The target was an MmcQ/YjbR family DNA-binding protein from Eubacteriales.

Target sequence: MTREAVFAYAKEQFGTEPEHLWANDPGAAVLRHAGSRKWYALVMEVRRERLGLPGVGCVWVMDVKCDPALVGALRTHAGFLPAYHMNKDRWVSLLLDGAVGCAEGLQLLDMSYALAAPKLKKASRKANTDKQATEGTGNEKSNCDR

Starting minibinder, 75 residues: MSDEEKEIIKELKKFAKKAKSGKKSASALRKAIKKLDRYLRKQQKGGGEVSEELMSVIFELIALYAAKIKEEQKQ

Predicted starting complex, target first:
Amino acid sequence: MTREAVFAYAKEQFGTEPEHLWANDPGAAVLRHAGSRKWYALVMEVRRERLGLPGVGCVWVMDVKCDPALVGALRTHAGFLPAYHMNKDRWVSLLLDGAVGCAEGLQLLDMSYALAAPKLKKASRKANTDKQATEGTGNEKSNCDR
Amino acid sequence: MSDEEKEIIKELKKFAKKAKSGKKSASALRKAIKKLDRYLRKQQKGGGEVSEELMSVIFELIALYAAKIKEEQKQ
């Protein structure tokens, strides 16, 4: 699971673009529901030491909303951590370095999107006009499907 | 793999089959996952191992849970 795969999936499936809320961390991005503006994912680059990980340098992480019971189960799997920055009872972090399989990461993104959604009685996502912007940002390392 | 883990996997697979047919609520899915959380915390304290088969079932349940929530919201 990679950062580029996350953004591509969110755009394609949910019609949402990343929003950059931190001027001093321009790579950090929030994914939120269009109508309610509720956050369903947070993508950040974090030093490995701050995550308790071996090695030097940084790694991309994604926080997703997660049922508290699933948080415990997921933390036994490689690539999952207690939520960084967000509430640790309702969120989980996953590494975007390939440790988590693409299918598994996308399933969690789907779950988070659903958990963050308001209860809608009608089709509220009728005017989704998003397009894939471009591949020109050097995401050539994105290889979730392989 | 311990007998306890084998039993948990068996129960969750059976549960997942019922959930696929629409017979399980989101609340029921959460209960099954909560039982799993207790087992995994116990394994962590004891230095136990978690099989890839168990992790596969966990992700199957995650997918079913996400689909169930989406289905309910869509009506």
């Amino acid at each position: 699971m990679t950062r580029e795969a996350v953004f591509a999936y969110a755009k394609e499936q949910f019609g949402t673009e990343p929003e950059h809320l931190w001027a001093n961390d321009p790579g950090a991005a929030v994914l939120r529901h269009a109508g309610s503006r509720k956050w369903y994912a947070l993508v950040m680059e974090v030093r490995r030491e701050r995550l308790g990980l071996p090695g030097v340098g940084c790694v991309w992480v994604m926080d997703v909303k997660c049922d508290p019971a699933l948080v415990g189960a997921l933390r036994t799997h490689a690539g999952f951590l207690p939520a960084y920055h967000m509430n640790k009872d309702r969120w989980v972090s996953l590494l975007l370095d390939g440790a988590v399989g693409c299918a598994e990461g996308l399933q969690l993104l789907d779950m988070s999107y659903a958990l963050a959604a308001p209860k809608l009685k009608k089709a509220s996502r009728k005017a989704n006009t998003d397009k894939q912007a471009t591949e020109g940002t050097g995401n050539e390392k994105s290889n979730c499907d392989r | 793999m311990s007998d306890e883990e084998k039993e948990i996997i068996k129960e969750l697979k059976k549960f997942a089959k019922k959930a696929k047919s629409g017979k399980k609520s989101a609340s029921a899915l959460r209960k099954a996952i909560k039982k799993l959380d207790r087992y995994l915390r116990k394994q962590q304290k004891g230095g136990g191992e978690v099989s890839e088969e168990l992790m596969s079932v966990i992700f199957e349940l995650i997918a079913l849970y996400a689909a169930k929530i989406k289905e309910e919201q869509k009506q």

All structures and outcomes here were predicted by computer, and none was tested experimentally.

## Mutant 1: M55W

Met55, on the binder's third helix, rested against the target's His77. When M55W was evaluated, the mutant was predicted to bind more strongly than the starting design. Trp55 kept His77 and also reached the target's Leu74, so its broad ring probably buried more nonpolar surface, outweighing contacts lost elsewhere with Ala69 and Leu115. This mutant became the parent, the best design so far and the basis for further replacements.

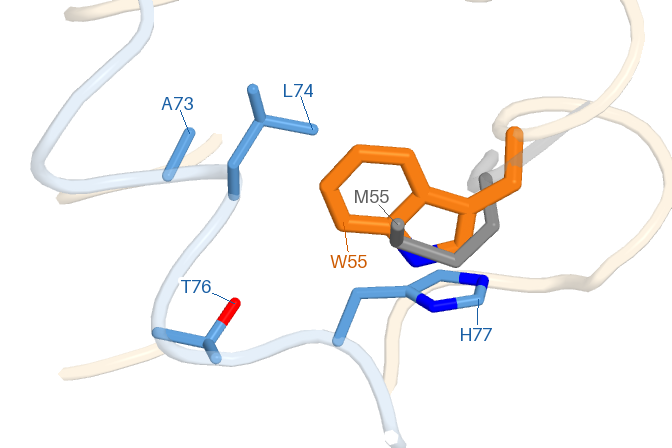
M55W, with the old side chain in gray, the new one in orange, and the target's Ala73, Leu74, Thr76 and His77 in blue. The close-ups each come from a single predicted structure, whose polar contacts are dashed; a bond that most other predictions lack is treated as absent in the text.

## Mutant 2: F59A

One helical turn along, the binder's Phe59 nestled among the target's Leu74, His77, Phe80 and Glu104. According to the prediction, the F59A variant bound worse than the parent. Ala59 only grazed Glu104 and Gln107, suggesting that a methyl group could not fill the space the ring had occupied. Phe59 stayed.

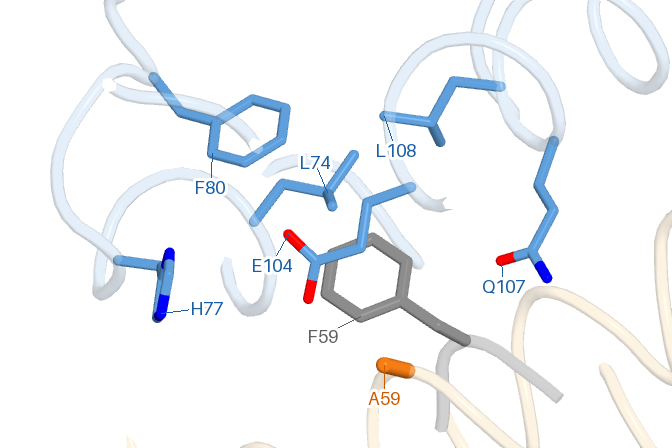
F59A beside the target's Leu74, His77, Phe80, Glu104, Gln107 and Leu108.

## Mutant 3: I62W/Q75M

Ile62, on the third helix, touched the target's Leu70 and Leu108, while the binder's last residue, Gln75, just brushed Leu120. Compared with the parent, the binder carrying I62W/Q75M showed a loss of predicted affinity.

Trp62 lay against a different target patch, made of Asp67, Met111, Ala114 and Leu115, and Met75 made no lasting contact. The binder shifted, and its Arg30 lost a salt bridge to Asp67. Tryptophan may have been too bulky for the original site, though its effect was not isolated. Neither replacement was kept.

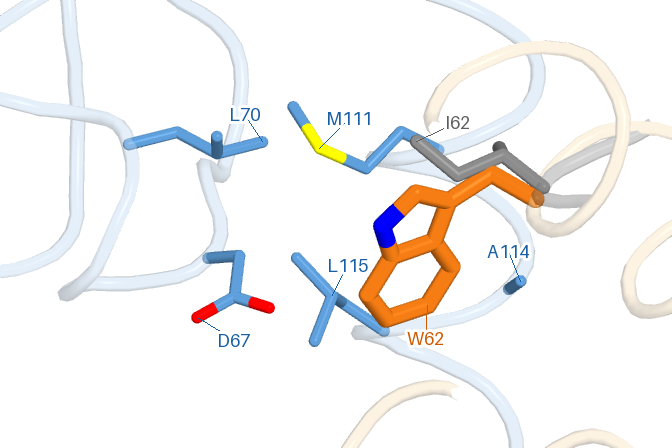
I62W with the old binder laid onto the new pose, near the target's Asp67, Leu70, Met111, Ala114 and Leu115.

## Mutant 4: I69M/K70M

Toward the end of the third helix, Ile69 touched the target's Ala114, and Lys70 had no consistent partner in the parent. Given I69M/K70M, predicted binding rose. Both methionines met Ala114, Met69 also reached Leu115, and the binder's Asp37 regained contact with the target's Ala69. Flexible, nonpolar side chains plausibly suited this hydrophobic patch, but the gain cannot be assigned to either alone. Both were carried forward.

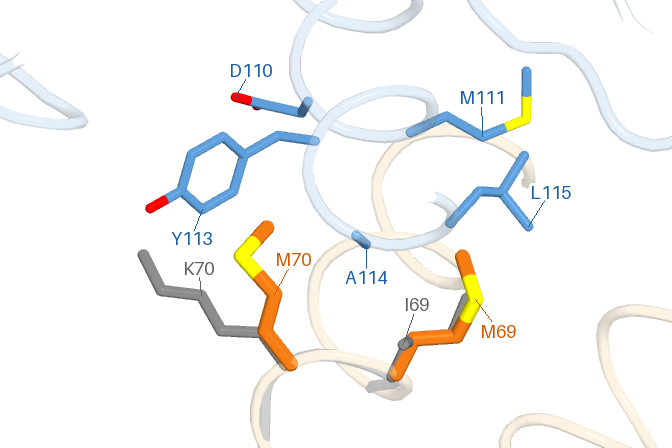
I69M/K70M beside the target's Asp110, Met111, Tyr113, Ala114 and Leu115.

## Mutant 5: M70R

Next came M70R, which restored a positive charge where the binder's Met70 touched the target's Ala114. Relative to the parent, computed affinity was neither clearly raised nor lowered. Arg70 held on to Ala114 and added a salt bridge to the target's Asp110. Pairing charges means stripping some water from them, a cost that may have cancelled the benefit. Met70 remained.

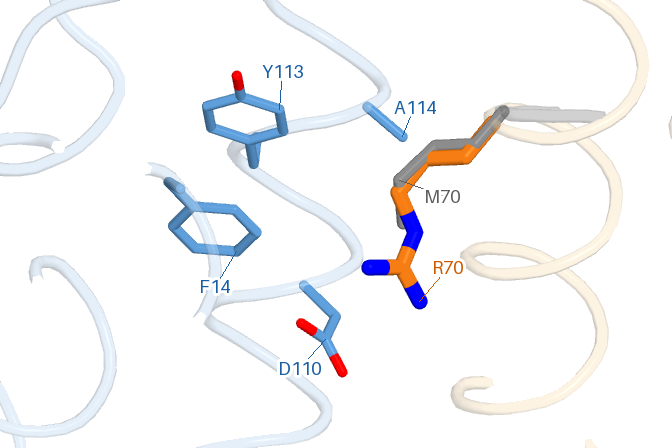
M70R near the target's Phe14, Asp110, Tyr113 and Ala114.

## Mutant 6: Q44H

On the binder's second helix, Gln44 leaned on the target's Thr76. With Q44H, predicted affinity stayed about where it was. His44 made the same contact, so either polar side chain seemed adequate here. The parent kept Gln44.

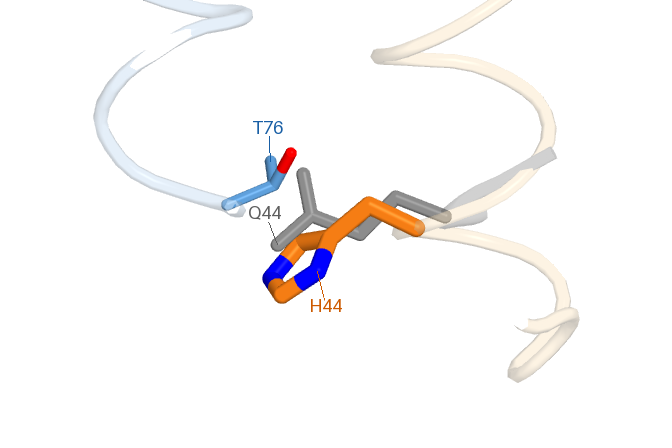
Q44H next to the target's Thr76.

## Mutant 7: Y65F/Q73G

Tyr65, on the third helix, lay against the target's Asp67 and Met111 and hydrogen-bonded to Asp67. The binder's Gln73 formed a hydrogen bond with the target backbone at Ala114. On evaluation, Y65F/Q73G was predicted to bind far more weakly than the parent.

Phe65 preserved the ring contacts but had no hydroxyl to offer Asp67, and Gly73 lost hold of the target. The missing hydrogen bonds could explain the drop, as could glycine's tendency to loosen a helix. The pair was discarded with their separate effects unknown.

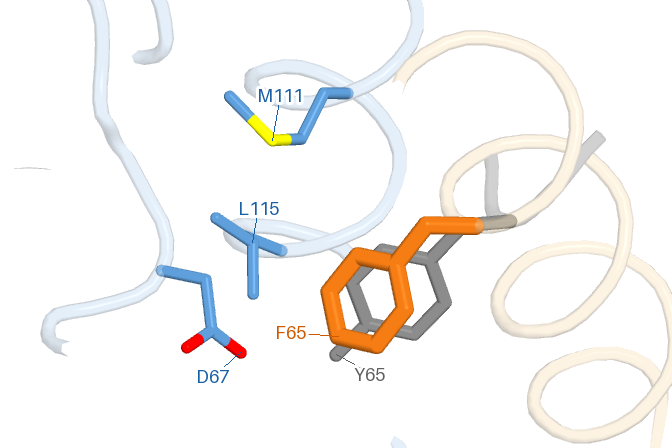
Y65F beside the target's Asp67, Met111 and Leu115.

## Mutant 8: R30D/A63D

Arg30, on the second helix, formed a salt bridge with the target's Asp67, and Ala63, on the third, touched the target's Gln107. According to the prediction, the R30D/A63D variant bound much worse than the parent.

Asp30 found no stable partner, while Asp63 gained a hydrogen bond to Gln107. The binder moved, and its Phe59 came away from the target's His77 and Phe80. Reversing the charge opposite Asp67 was a likely cause, although Asp63 could also have disturbed the fit. Both were dropped.

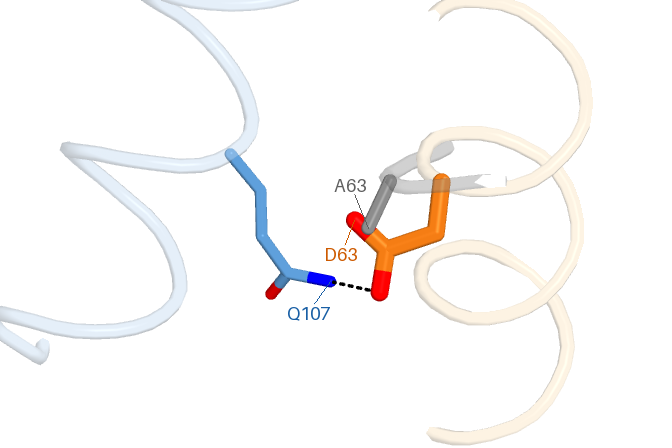
A63D next to the target's Gln107.

## Mutant 9: R41Y/F59R

Arg41, on the second helix, only skimmed the target's Gly72, whereas the binder's Phe59 sat among Leu74, His77, Phe80, Glu104 and Leu108. In comparison to the parent, R41Y/F59R showed a large loss of modelled affinity. Tyr41 made no persistent contact, Arg59 retained only Glu104, and the neighboring Ile62 lost the target's Leu108 and Met111. A charged group probably suited this largely hydrophobic pocket poorly, though Tyr41 may have contributed. The parent was unchanged.

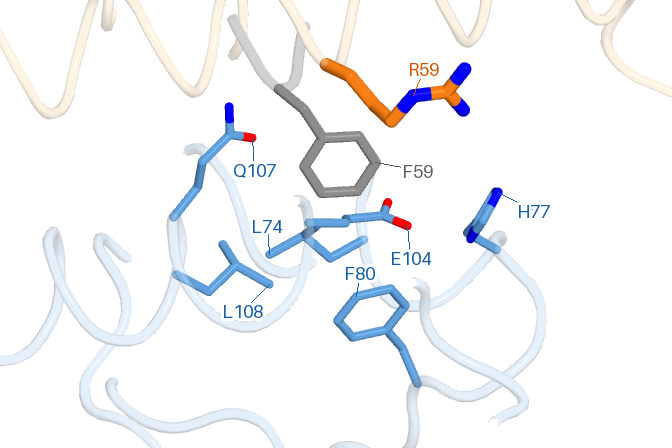
F59R with the target's Leu74, His77, Phe80, Glu104, Gln107 and Leu108.

## Mutant 10: Y65F/Q73R

This pair again replaced the binder's Tyr65 and Gln73, the hydrogen-bond partners of the target's Asp67 and Ala114. Given Y65F/Q73R, computed binding dropped.

Arg73 kept the bond to the Ala114 backbone, touched the target's Ala117 and made a backbone-to-backbone hydrogen bond with Leu120. Phe65 again lacked the bond to Asp67. The setback was smaller than with Y65F/Q73G, so arginine served better than glycine alongside Phe65. The remaining loss hinted that the tyrosine hydroxyl mattered, without isolating it. Neither replacement was adopted.

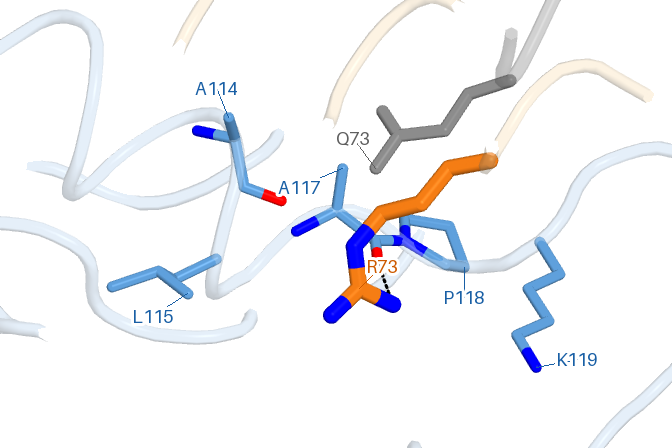
Q73R near the target's Ala114, Leu115, Ala117, Pro118 and Lys119.

## Mutant 11: L40I

L40I swapped one isomer for another on the second helix, where Leu40 met the target's Ala73. Relative to the parent, predicted affinity was raised. Ile40 touched the same alanine, so the contacts did not explain the gain, though a snugger fit is possible. This mutant became the parent.

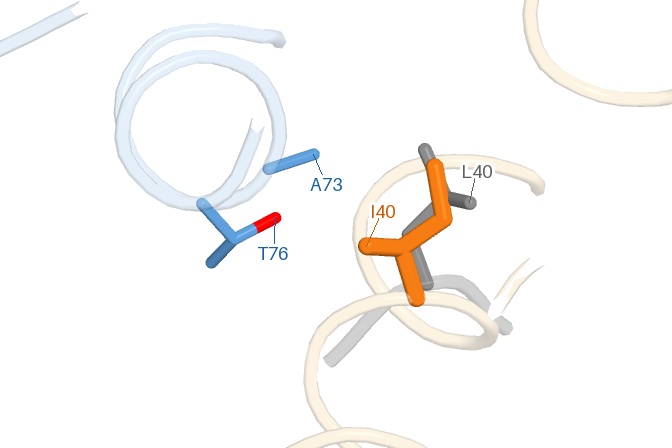
L40I beside the target's Ala73 and Thr76.

## Mutant 12: I40Y

The binder's new Ile40, resting on the target's Ala73, was then exchanged for an aromatic residue. With I40Y, expected affinity fell. Tyr40 spread across Gly72, Ala73 and Thr76, and some contacts appeared elsewhere. However, the binder's Lys34 left Ala69, and its Asp37 lost a hydrogen bond to the Ala73 backbone. The larger ring may have propped this helix away from the target. Ile40 stayed.

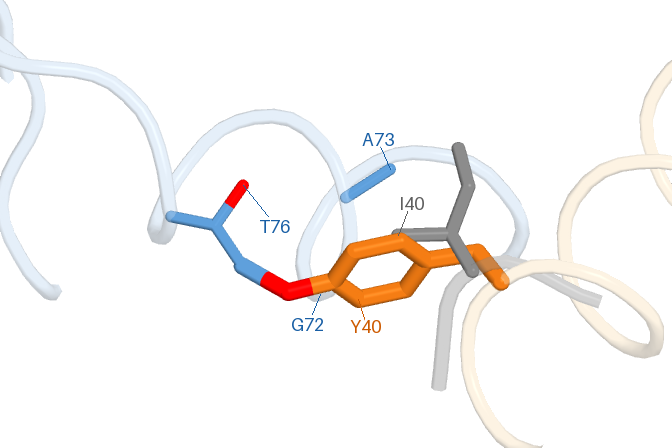
I40Y with the old binder laid onto the new pose, beside the target's Gly72, Ala73 and Thr76.

## Mutant 13: F59S

The binder's Phe59 still occupied the target pocket lined by Leu74, His77, Phe80, Glu104 and Leu108. When evaluated, F59S was predicted to bind much more weakly than the parent. Ser59 made only glancing contact with Glu104 and Gln107, and the binder's Asp37 lost its hold on Ala73. Like alanine and arginine, serine apparently could not stand in for a large nonpolar ring. Phe59 was retained.

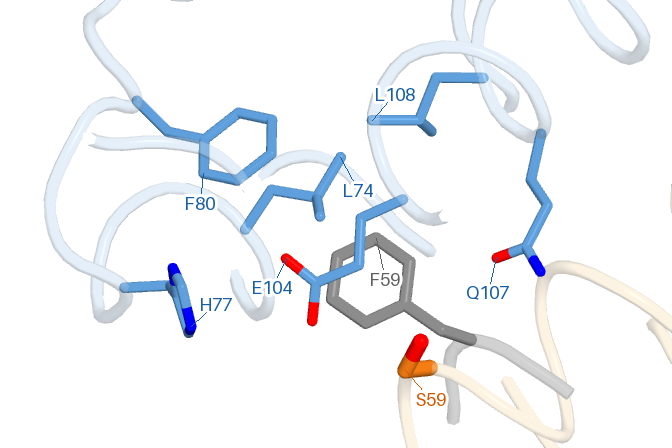
F59S beside the target's Leu74, His77, Phe80, Glu104, Gln107 and Leu108.

## Mutant 14: I40R/I62Q

The binder's Ile40 touched the target's Ala73, and its Ile62 sat against Leu70, Leu108 and Met111. The prediction had the I40R/I62Q variant binding far worse than the parent.

Both new residues kept those neighbors, and Gln62 added a hydrogen bond to the target backbone at Gln107. Burying polar groups against nonpolar surface probably cost more than that bond returned. As with I40Y, the binder's Lys34 and Asp37 also lost contacts, so either replacement could have been responsible. Neither was kept.

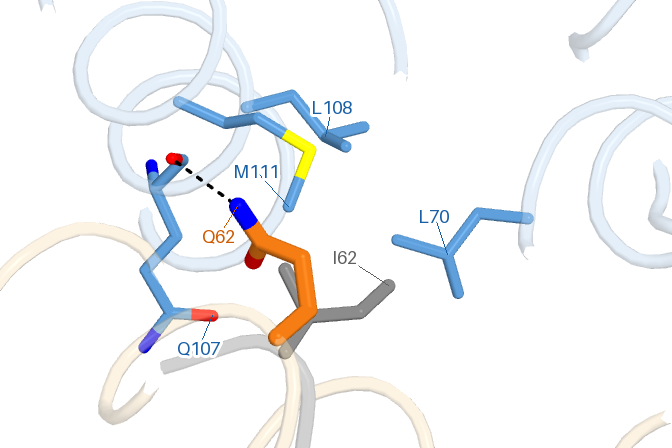
I62Q among the target's Leu70, Gln107, Leu108 and Met111.

## Mutant 15: Y65Q

The binder's Tyr65 both hydrogen-bonded to the target's Asp67 and pressed against Asp67 and Met111. Compared with the parent, the binder carrying Y65Q showed a large loss of predicted affinity. Gln65 preserved the hydrogen bond but gave up the close packing, and the binder's Arg41 slipped off Gly72. The bond alone seemed insufficient without the surface buried by the ring. Tyr65 remained.

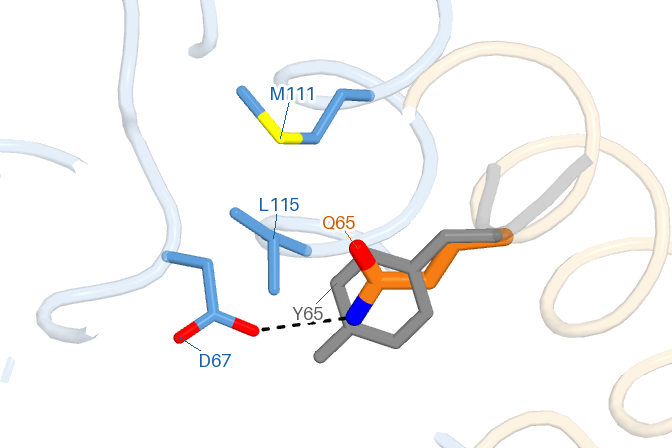
Y65Q near the target's Asp67, Met111 and Leu115.

## Mutant 16: A63G/K74A

On the third helix, Ala63 touched the target's Gln107, and Lys74 had no regular partner. Given A63G/K74A, modelled binding rose. Gly63 hardly reached Gln107, and Ala74 did not engage the target either. These contacts offered no explanation for the improvement, and neither replacement was tried alone. Both passed into the new parent.

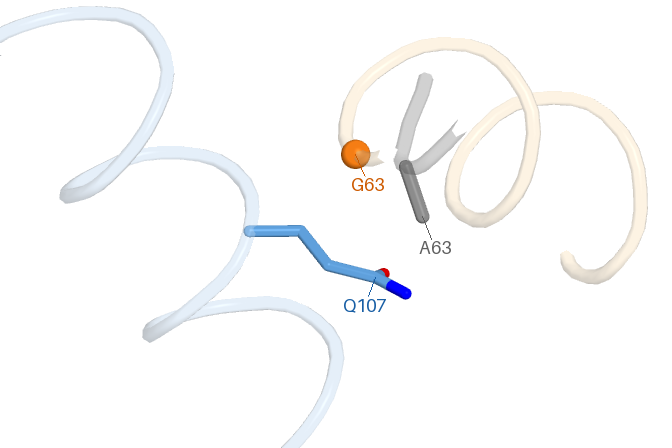
A63G next to the target's Gln107.

## Mutant 17: A16V/D37N

A16V/D37N changed Ala16, on the first helix and outside the interface, and Asp37, on the second, which touched the target's Ala69 and Ala73 and hydrogen-bonded to the Ala73 backbone. Relative to the parent, predicted affinity was neither appreciably raised nor lowered. Val16 remained out of contact, while Asn37 kept the existing interactions and added a hydrogen bond to the Ala69 backbone. That bond may simply have replaced one to water. The pair was not carried forward.

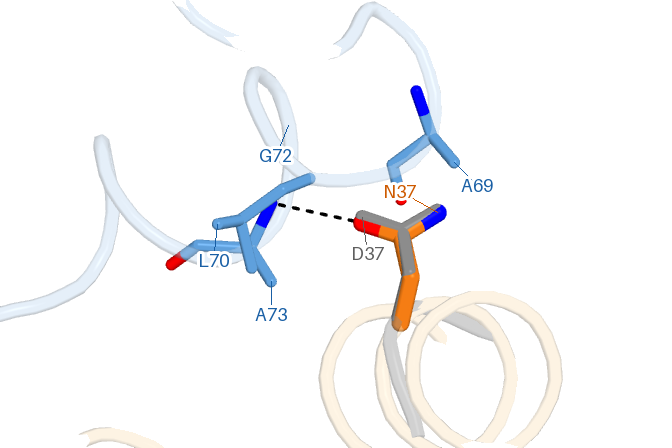
D37N beside the target's Ala69, Leu70, Gly72 and Ala73.

## Mutant 18: A32M

Ala32, on the second helix, made no sustained contact with the target. With A32M, computed affinity stayed roughly where it was. Met32 found no partner either, presumably because this position faced away from the interface. Ala32 was kept.

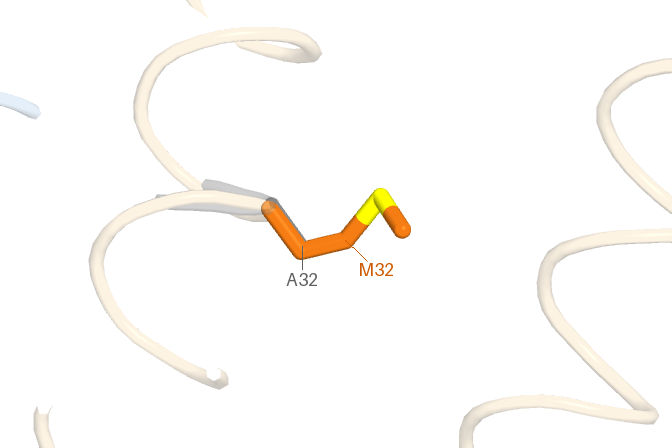
A32M, with no target residue close enough to be drawn.

## The final design

The best design was mutant 16, which carried L40I/M55W/A63G/I69M/K70M/K74A and was predicted to bind far better than the starting minibinder. Its interface was modelled with confidence.

Final sequence: MSDEEKEIIKELKKFAKKAKSGKKSASALRKAIKKLDRYIRKQQKGGGEVSEELWSVIFELIGLYAAKMMEEQAQ

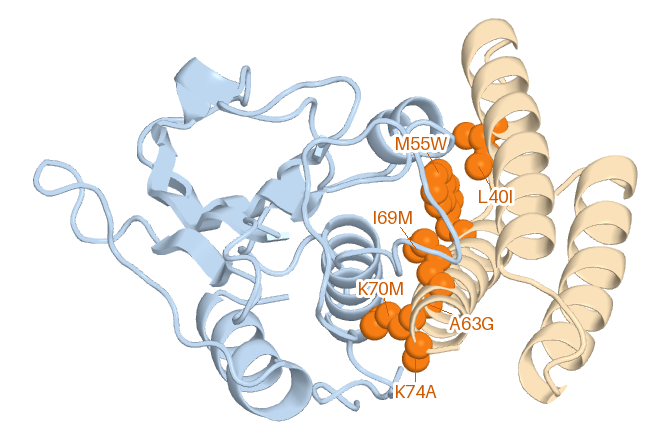
The whole final complex, with the target in pale blue, the binder in pale orange, and side chains that differ from the start as orange spheres.

## What this target wants

The predictions favored a hydrophobic stripe along the binder's third helix. Its core was an aromatic Phe59 in the target pocket around Leu74, His77, Phe80 and Leu108, a medium-sized nonpolar Ile62 against Leu70, Leu108 and Met111, and Tyr65, offering a ring to Met111 and a hydroxyl to Asp67. Trp55 extended one end of the stripe over the target's Leu74 and His77, and the Met69 and Met70 pair extended the other over Ala114 and Leu115.

On the second helix, the predictions preferred isoleucine to leucine or tyrosine at position 40, facing the target's Ala73. The best design also had polar links from its Arg30 to the target's Asp67, and from its Asp37 and Gln73 to the target backbone, though their individual worth was not isolated.

The predictions argued against removing the ring at binder position 59 or 65, or adding one at 40. Paired replacements also cast doubt on bulky or polar residues at 62, a negative charge at 30 or 63, and glycine at 73. Extra hydrogen bonds and salt bridges did not reliably improve predicted binding, and well-fitting nonpolar side chains were the better bet.